Interviewer: The target is a glycosyltransferase family 4 protein from Fusobacterium.

Target sequence: MDNLVCSKKRHKEIRLIYVGSIDKNKNIITTILACKKLLLKGYKVQFTIIGNIKIKINELNENFIKYIPYSPKEEIRKYFIESDIFVMPSRYETFGLVYAEALSQGLPVIYTRGQGFDGQIPDGEVGYSVEYNDVNEIVEKIILIYNNYDSYSSKIKNYIDKFNWENIADDYKMIYDSIMVKKWKIKF

Starting minibinder: SMSEEEFRERALEIGREAFVELGELLGIEDPEEKFEEMQRKMDEALERGDYDEADRIVEELASQVDDEDEREALRTHFSAMRLYYMVRRAREEQ

Co-folded model of the target and the binder:
Amino acid sequence: MDNLVCSKKRHKEIRLIYVGSIDKNKNIITTILACKKLLLKGYKVQFTIIGNIKIKINELNENFIKYIPYSPKEEIRKYFIESDIFVMPSRYETFGLVYAEALSQGLPVIYTRGQGFDGQIPDGEVGYSVEYNDVNEIVEKIILIYNNYDSYSSKIKNYIDKFNWENIADDYKMIYDSIMVKKWKIKF
Amino acid sequence: SMSEEEFRERALEIGREAFVELGELLGIEDPEEKFEEMQRKMDEALERGDYDEADRIVEELASQVDDEDEREALRTHFSAMRLYYMVRRAREEQ
Repeated sequence: MDNLVCSKKRHKEIRLIYVGSIDKNKNIITTILACKKLLLKGYKVQFTIIGNIKIKINELNENFIKYIPYSPKEEIRKYFIESDIFVMPSRYETFGLVYAEALSQGLPVIYTRGQGFDGQIPDGEVGYSVEYNDVNEIVEKIILIYNNYDSYSSKIKNYIDKFNWENIADDYKMIYDSIMVKKWKIKF
Repeated sequence: SMSEEEFRERALEIGREAFVELGELLGIEDPEEKFEEMQRKMDEALERGDYDEADRIVEELASQVDDEDEREALRTHFSAMRLYYMVRRAREEQ
């Protein structure tokens, strides 16, 4: 019946997850480098990557990576349950709905500072903003979340209970308006 | 203060308007009817939790569009619909 764990607890190893299309913008290589640094620091790490690959990434063969192509989307909730932290330091992110999706599944998030999701909640409440290309900052925030994991469960639940749909609708409207202005100018 | 049902209604209004205007610019025949058909299929998949089928519907539609910004608009609309169902389901399971 219910696949979500109301009181989510961290796993023995640090389990990172990303779900979605995999292109240069999603900056998976930076997250992989963060995983390598975590391993050098003595942590056990798994990075689950679920989605369609649109770029060549040689690093997907690393033994800490669990790459799940197209069909694993059928079991996305199971992979969220198996994971600890959603990590996507995208170079550009206009809307950032994927972070809200991860939060709805109980996962703290690491998101890009100064992009669409930044400012939706106070930093440090349900995750942390990072500079998109700062491997060390990403490592530091992963460790911080992991070491204080129990404190995030209640904050994430509060975020879901008080989910600000108006902000999401406003962001969606802004994306549409921006596209239509571009199309009007091109046609003009 | 906006409920999730109000969000769904608002997102449908925005998405329908976007799809119809883009469809007219692209010369798509009966763009509102096409939007409603695709929205219905999306809702059916998401209501039963078949997120992979929902993703396939979005990607099939996006493959018919040459402009990257227009493809992103389509994906954004259906990402908003997906979020609605995911959050609603998460709340119901609390």

Designer: Every structure and binding effect here is predicted from modelled interfaces, not measured.

Interviewer: Good or bad for binding: the binder swaps A11->V and D52->A?

Designer: Bad, by prediction. A11, in helix 1, rests against target Y172, while D52, in helix 3, grazes the target from Y70 to E74. The variant has no reliable placement. Branched valine may crowd the tyrosine, but either swap could be responsible.

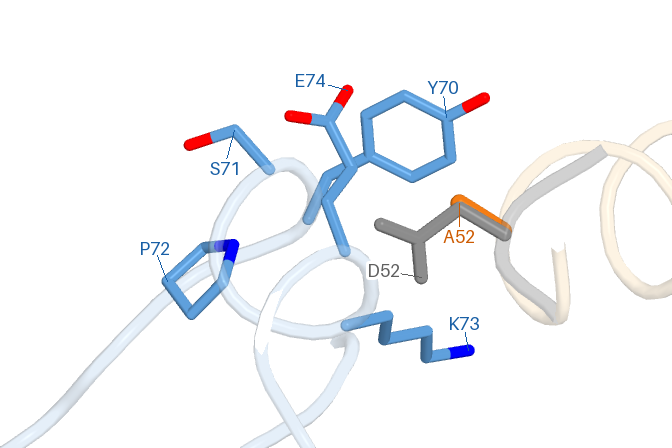
D52->A overlaid on the earlier pose near target Y70 to E74, with the old side chain gray, the new one orange and target residues blue. Only one of the repeated predictions is pictured each time, with dashes for its possible hydrogen bonds; the description keeps to bonds found in a majority of the models.

Interviewer: Is E4->W with D52->I a gain-of-affinity pair?

Designer: No, predicted affinity drops sharply. E4, in helix 1, lies against target W165, and D52 makes only glancing contact. A bulky tryptophan might not fit beside the target's own, though without a trustworthy pose that is a guess.

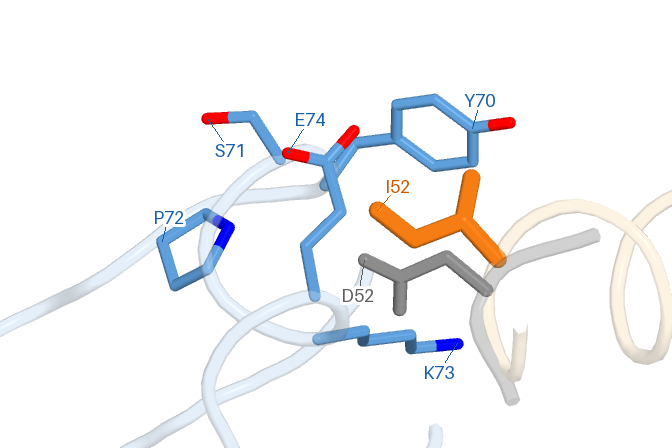
D52->I overlaid on the earlier pose, beside target Y70, S71, P72, K73 and E74.

Interviewer: Can you tell me whether S3->D with S79->T improves or worsens binding?

Designer: It is predicted to worsen it. S3, in the binder's opening loop, brushes target W165, and S79, in helix 4, brushes target L97 and E101. The variant's placement is uncertain, and such faint contacts don't explain the loss.

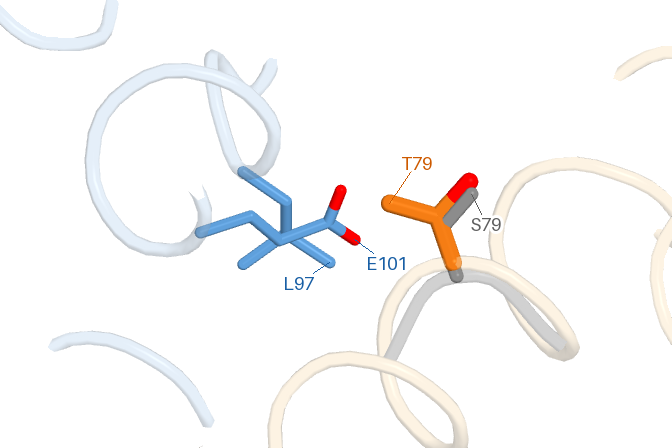
S79->T overlaid on the earlier pose, near target L97 and E101.

Interviewer: Are H77->V and R91->N together good or bad for binding?

Designer: Very bad in the model, with no convincing pose. Both sit in helix 4. H77 presses on target Y172 and hydrogen-bonds to it, while R91 hydrogen-bonds to the backbone of target I160 and D161. Valine's side chain cannot hydrogen-bond and asparagine lacks arginine's reach, so either attachment could suffer.

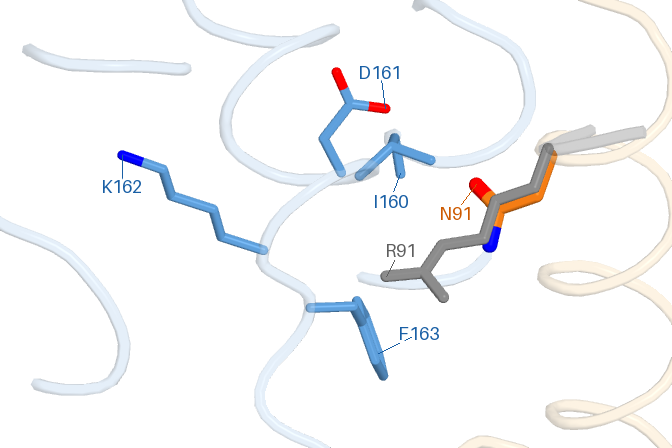
R91->N overlaid on the earlier pose, near target I160, D161, K162 and F163.

Interviewer: Is E93->M a gain-of-affinity swap?

Designer: No, it reduces predicted affinity, so the starting design remains the incumbent, our best so far. Here E93, at the end of helix 4, forms a salt bridge with target R77. Putting a long, uncharged side chain in place of that pairing may be the cost, but methionine's contacts can't be read with confidence.

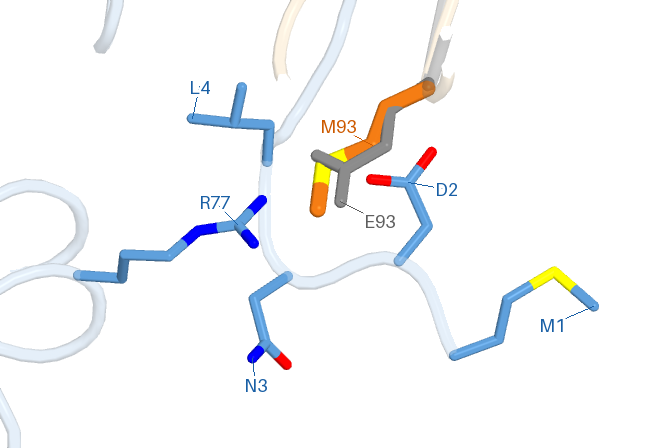
E93->M overlaid on the earlier pose, near target R77 and M1 to L4.

Interviewer: Does T76->Y improve or worsen binding?

Designer: It improves predicted binding and is carried into the new incumbent. In helix 4, T76 touches target F95, Y172 and I175. Tyrosine keeps those and also reaches target L97, so its ring probably fills this hydrophobic patch better than small threonine does. The gain comes despite binder R91 losing its hydrogen bond to the backbone of target D161.

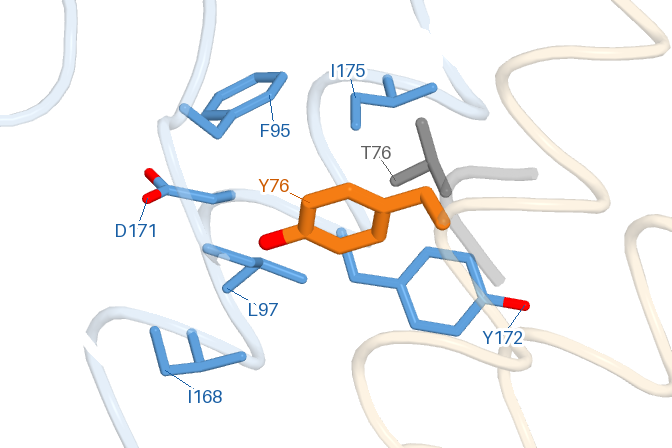
T76->Y among target F95, L97, I168, Y172 and I175.

Interviewer: Good or bad for binding: F7->V with R82->Q?

Designer: Bad, as modelled. F7, in helix 1, covers target W165, I168 and A169, whereas valine reaches only W165. In helix 4, R82's salt bridge with target E101 gives way to glutamine hydrogen-bonding to the backbone of target F95 and G96 and touching F95 and F117. The binder shifts, pairing its E47 with target K73 but lifting its M2 off the target. The new contacts apparently don't repay the losses.

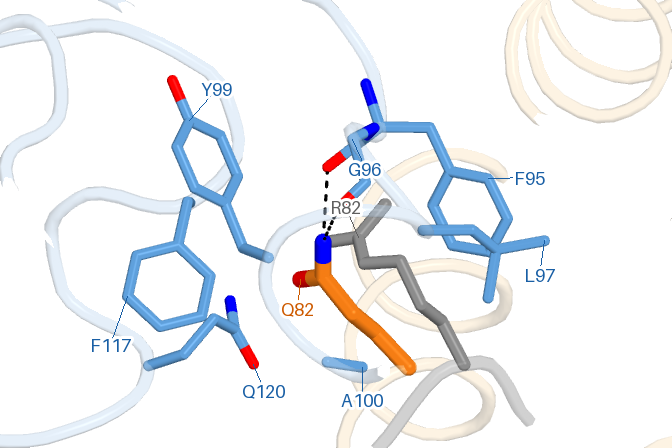
R82->Q near target F95, G96 and F117, with the old binder overlaid on the new pose.

Interviewer: Does Y51->L gain affinity?

Designer: No, computed affinity is about unchanged, and the incumbent stays. Y51, in helix 3, leans on target K73. Leucine meets target I76 instead, and binder R91 gains a hydrogen bond to the backbone of target I160. It looks like an even trade.

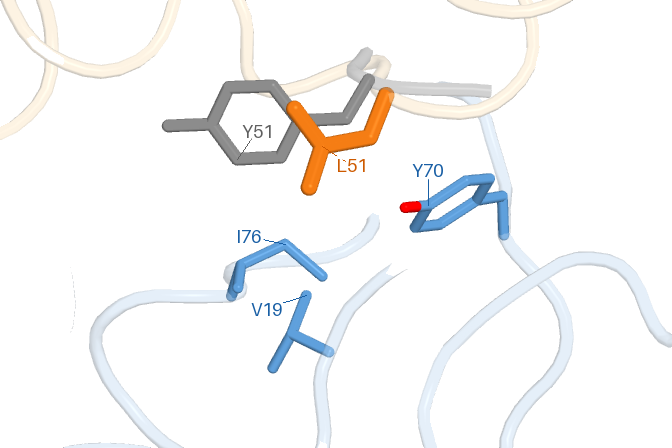
Y51->L near target V19, Y70 and I76, with the old binder overlaid on the new pose.

Interviewer: Can you tell me whether A18->M with Y76->I improves or worsens binding?

Designer: It worsens predicted binding greatly, leaving no dependable pose. A18, in helix 1, sits against target Y176, and binder Y76 spans target F95, L97, Y172 and I175. Methionine may overfill the first site, or isoleucine underfill the second.

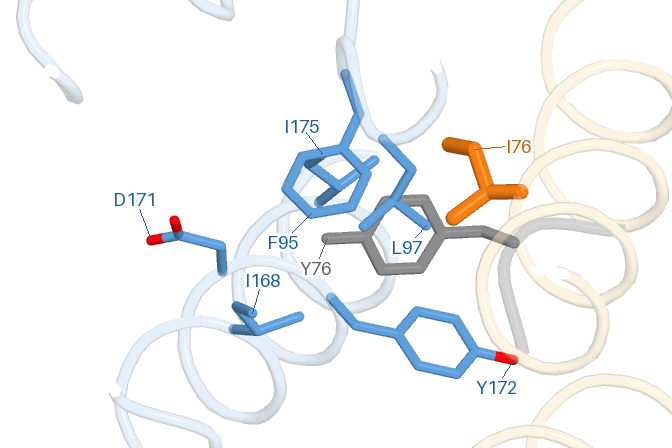
Y76->I among target F95, L97, Y172 and I175.

Interviewer: D66->E with R91->Q: good or bad?

Designer: Very bad for predicted binding. D66, in a binder loop, has no lasting target contact, while R91 now lies against target I160. Arginine's length or charge may matter there, but the variant can't be placed reliably, and the old contacts don't explain so large a drop.

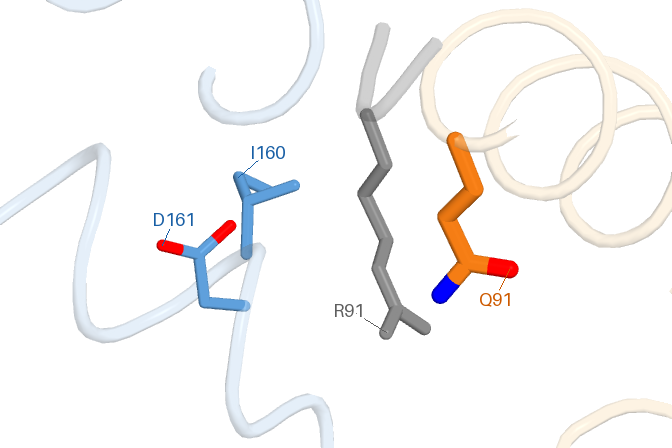
R91->Q overlaid on the earlier pose, beside target I160 and D161.

Interviewer: Is R82->H a gain-of-affinity swap?

Designer: No, it lowers modelled affinity. The salt bridge to target E101 goes, and histidine instead touches target F95 and L97 and hydrogen-bonds to Q120. The binder shifts, gaining contacts through its L46, E47 and Y51, while its A11 leaves target Y172 and its I14 leaves target K173. Both rounds replacing R82 move the binder, suggesting that the bridge helps set its position.

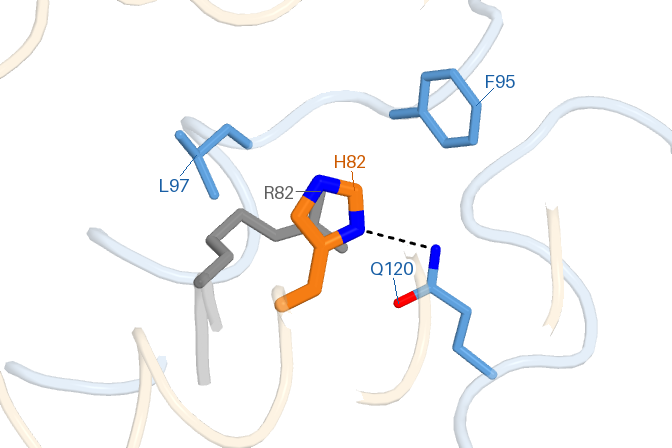
R82->H near target F95, L97 and Q120, with the old binder overlaid on the new pose.

Interviewer: Does Q94->Y improve or worsen binding?

Designer: It worsens it in the prediction. Q94, the binder's last residue, skims target N3 and K157. Tyrosine settles against target V5, C6 and K157, but the backbone of binder G15 loses its hydrogen bond to target Y172. More packing at the edge may come at the centre's expense, though the cause is unclear.

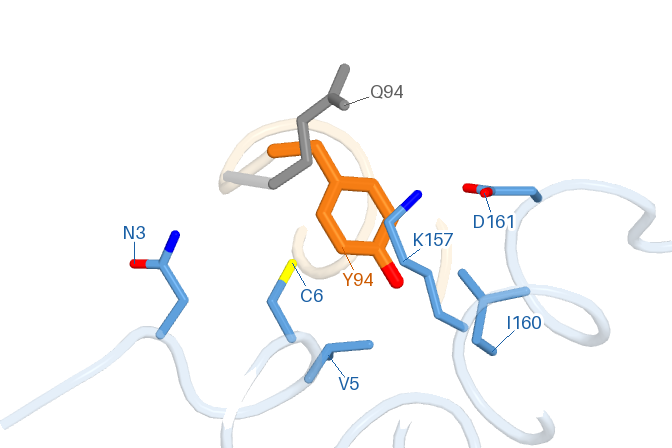
Q94->Y near target N3, V5, C6 and K157.

Interviewer: Good or bad for binding: E4->L with A18->G?

Designer: Good, by prediction, and both join the incumbent. Leucine keeps position 4 against target W165, plausibly suiting the ring better than charged glutamate. Glycine at 18 hardly reaches target Y176, which gains contact with binder A73 and loses its hydrogen bond to binder E21. Binder I14 also gains target A169, and binder D69 bridges to target K183, though binder G15's hydrogen bond goes. Neither swap can take sole credit.

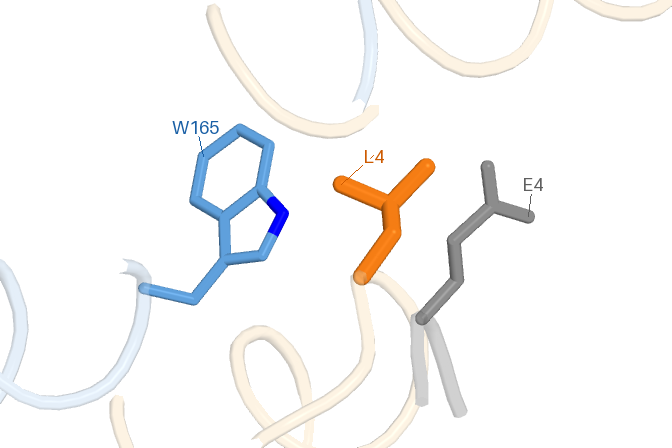
E4->L beside target W165.

Interviewer: Is I14->K with F19->L a gain-of-affinity pair?

Designer: No, expected affinity falls steeply, and no clear pose emerges. In helix 1, I14 nestles against target A169, Y172 and K173, while F19 only grazes target Y176. Lysine would bring a positive charge into hydrophobic packing beside a target lysine, a plausible problem, although losing the phenylalanine may contribute.

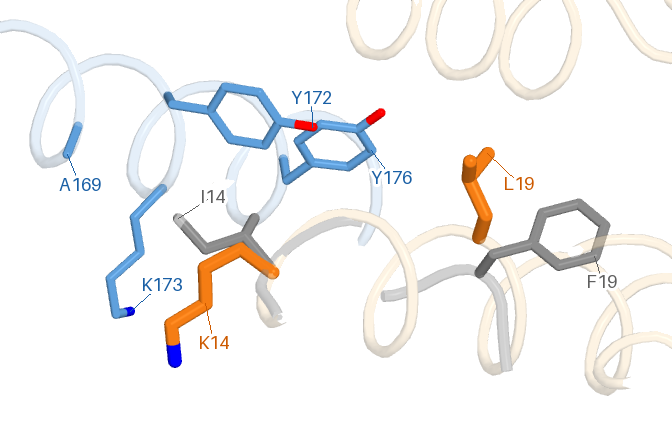
I14->K and F19->L near target A169, Y172, K173 and Y176.

Interviewer: Can you tell me whether F19->R with E21->D improves or worsens binding?

Designer: It is predicted to worsen it severely. F19 has little contact with target Y176, and E21, also in helix 1, lies along target M180. Arginine might disturb the binder's own packing, and aspartate is shorter than glutamate and less suited to helices. The pose is too uncertain to check either idea.

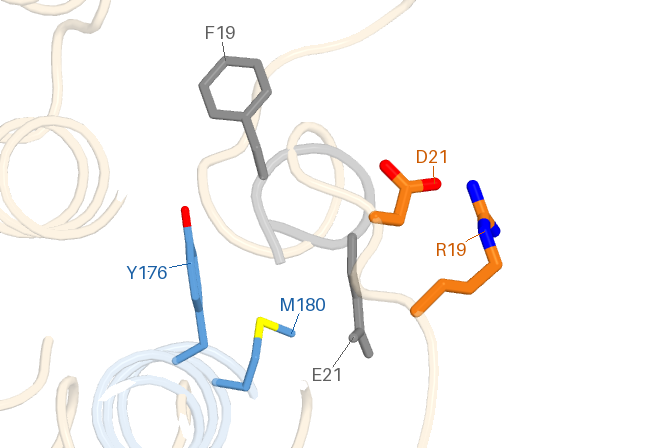
F19->R and E21->D overlaid on the earlier pose, near target Y176 and M180.

Interviewer: Are A11->N and Y76->I good or bad together?

Designer: Very bad for computed binding, with no credible placement. Both original residues touch target Y172, and Y76 also meets target L97 and I175. Polar asparagine may fit poorly in alanine's spot. Both rounds containing Y76->I fare far worse, which hints that the ring matters without isolating it.

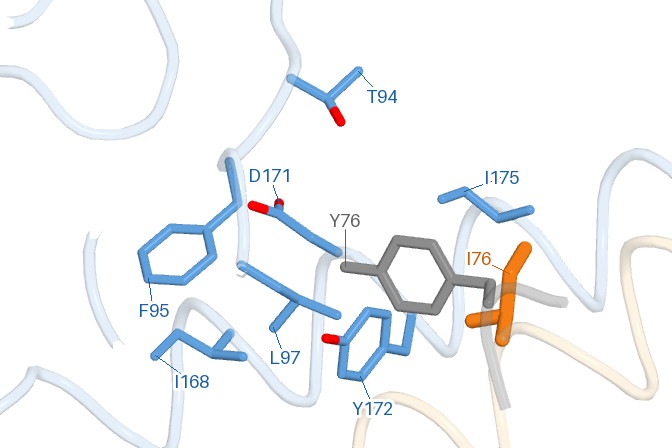
Y76->I among target F95, L97, I168, Y172 and I175.

Interviewer: Do I14->L and V87->S gain affinity?

Designer: No, they reduce predicted affinity. Leucine at 14 keeps target Y172 and K173 but loses A169. V87, in helix 4, touches target I160, D161 and W165, whereas serine retains only W165. Binder L83 also loses target A100, and binder E70 replaces D69 in bridging to target K183. Thinner hydrophobic packing is the likely cost.

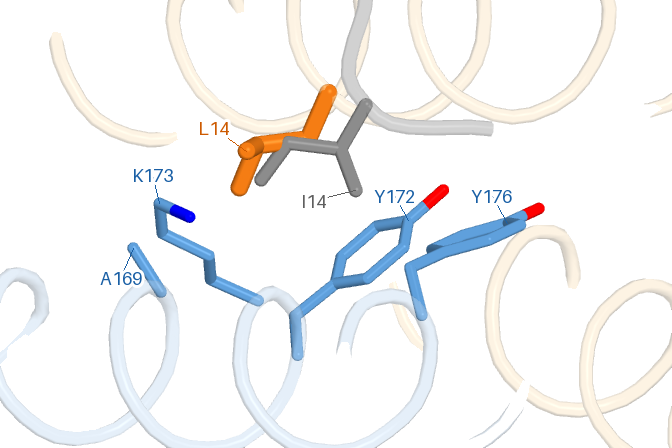
I14->L near target A169, Y172, K173 and Y176.

Interviewer: Does A80->L with E93->A improve or worsen binding?

Designer: It improves modelled binding, and both swaps are kept. A80, in helix 4, scarcely reaches target L97, while leucine contacts both L97 and Y172, probably filling a hydrophobic gap. Alanine at 93 makes no lasting contact, but E93 by now only brushes target R77, so there may be less to lose than in the methionine round. Their contributions aren't separated.

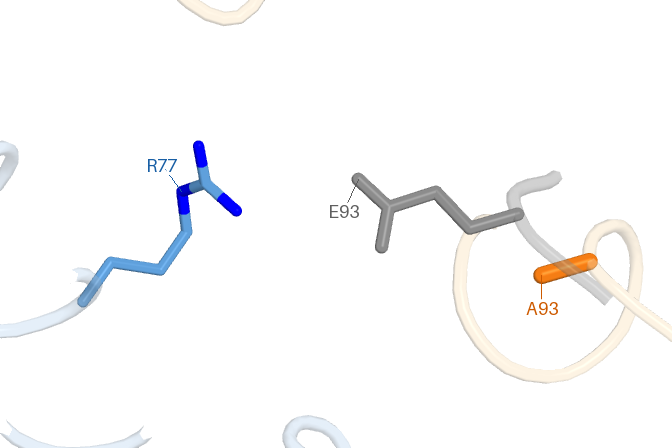
E93->A near target R77.

Interviewer: Which design is best overall?

Designer: This incumbent, carrying E4->L, A18->G, T76->Y, A80->L and E93->A. It is predicted to bind far better than the start, with a confidently modelled interface.

Final sequence: SMSLEEFRERALEIGREGFVELGELLGIEDPEEKFEEMQRKMDEALERGDYDEADRIVEELASQVDDEDEREALRYHFSLMRLYYMVRRAREAQ

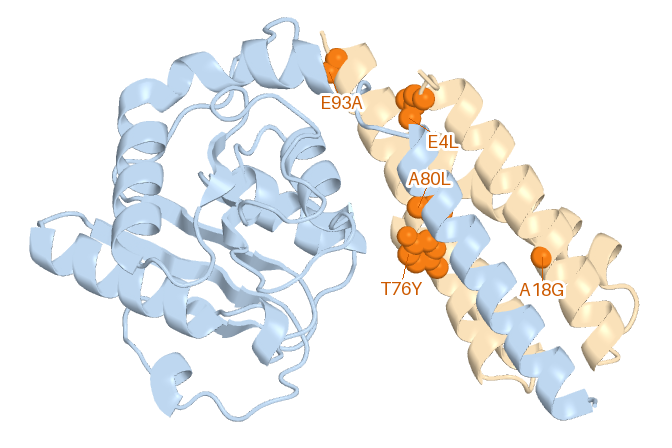
The final complex, with the target pale blue, the binder pale orange and side chains that differ from the start as orange spheres.

Interviewer: What does this target want from a binder?

Designer: The predictions favor hydrophobic packing from helices 1 and 4. The clearest case is tyrosine at binder position 76, against target L97, Y172 and I175. Binder L80, I14, small A11 and hydrogen-bonding H77 also surround target Y172, while binder L4, F7, L83 and V87 cover target W165. Around that core they favor complementary charges, with binder R82 facing target E101, and binder D67 and D69 facing target K183.

They also favor keeping binder position 18 small and 91 an arginine, and avoiding polar side chains at 11, 14 and 87 or smaller ones at 7 and 76, though that evidence comes from paired swaps. Above all, they argue against buying new contacts at the price of loosening helix 1 from the target's W165 and Y172 surface.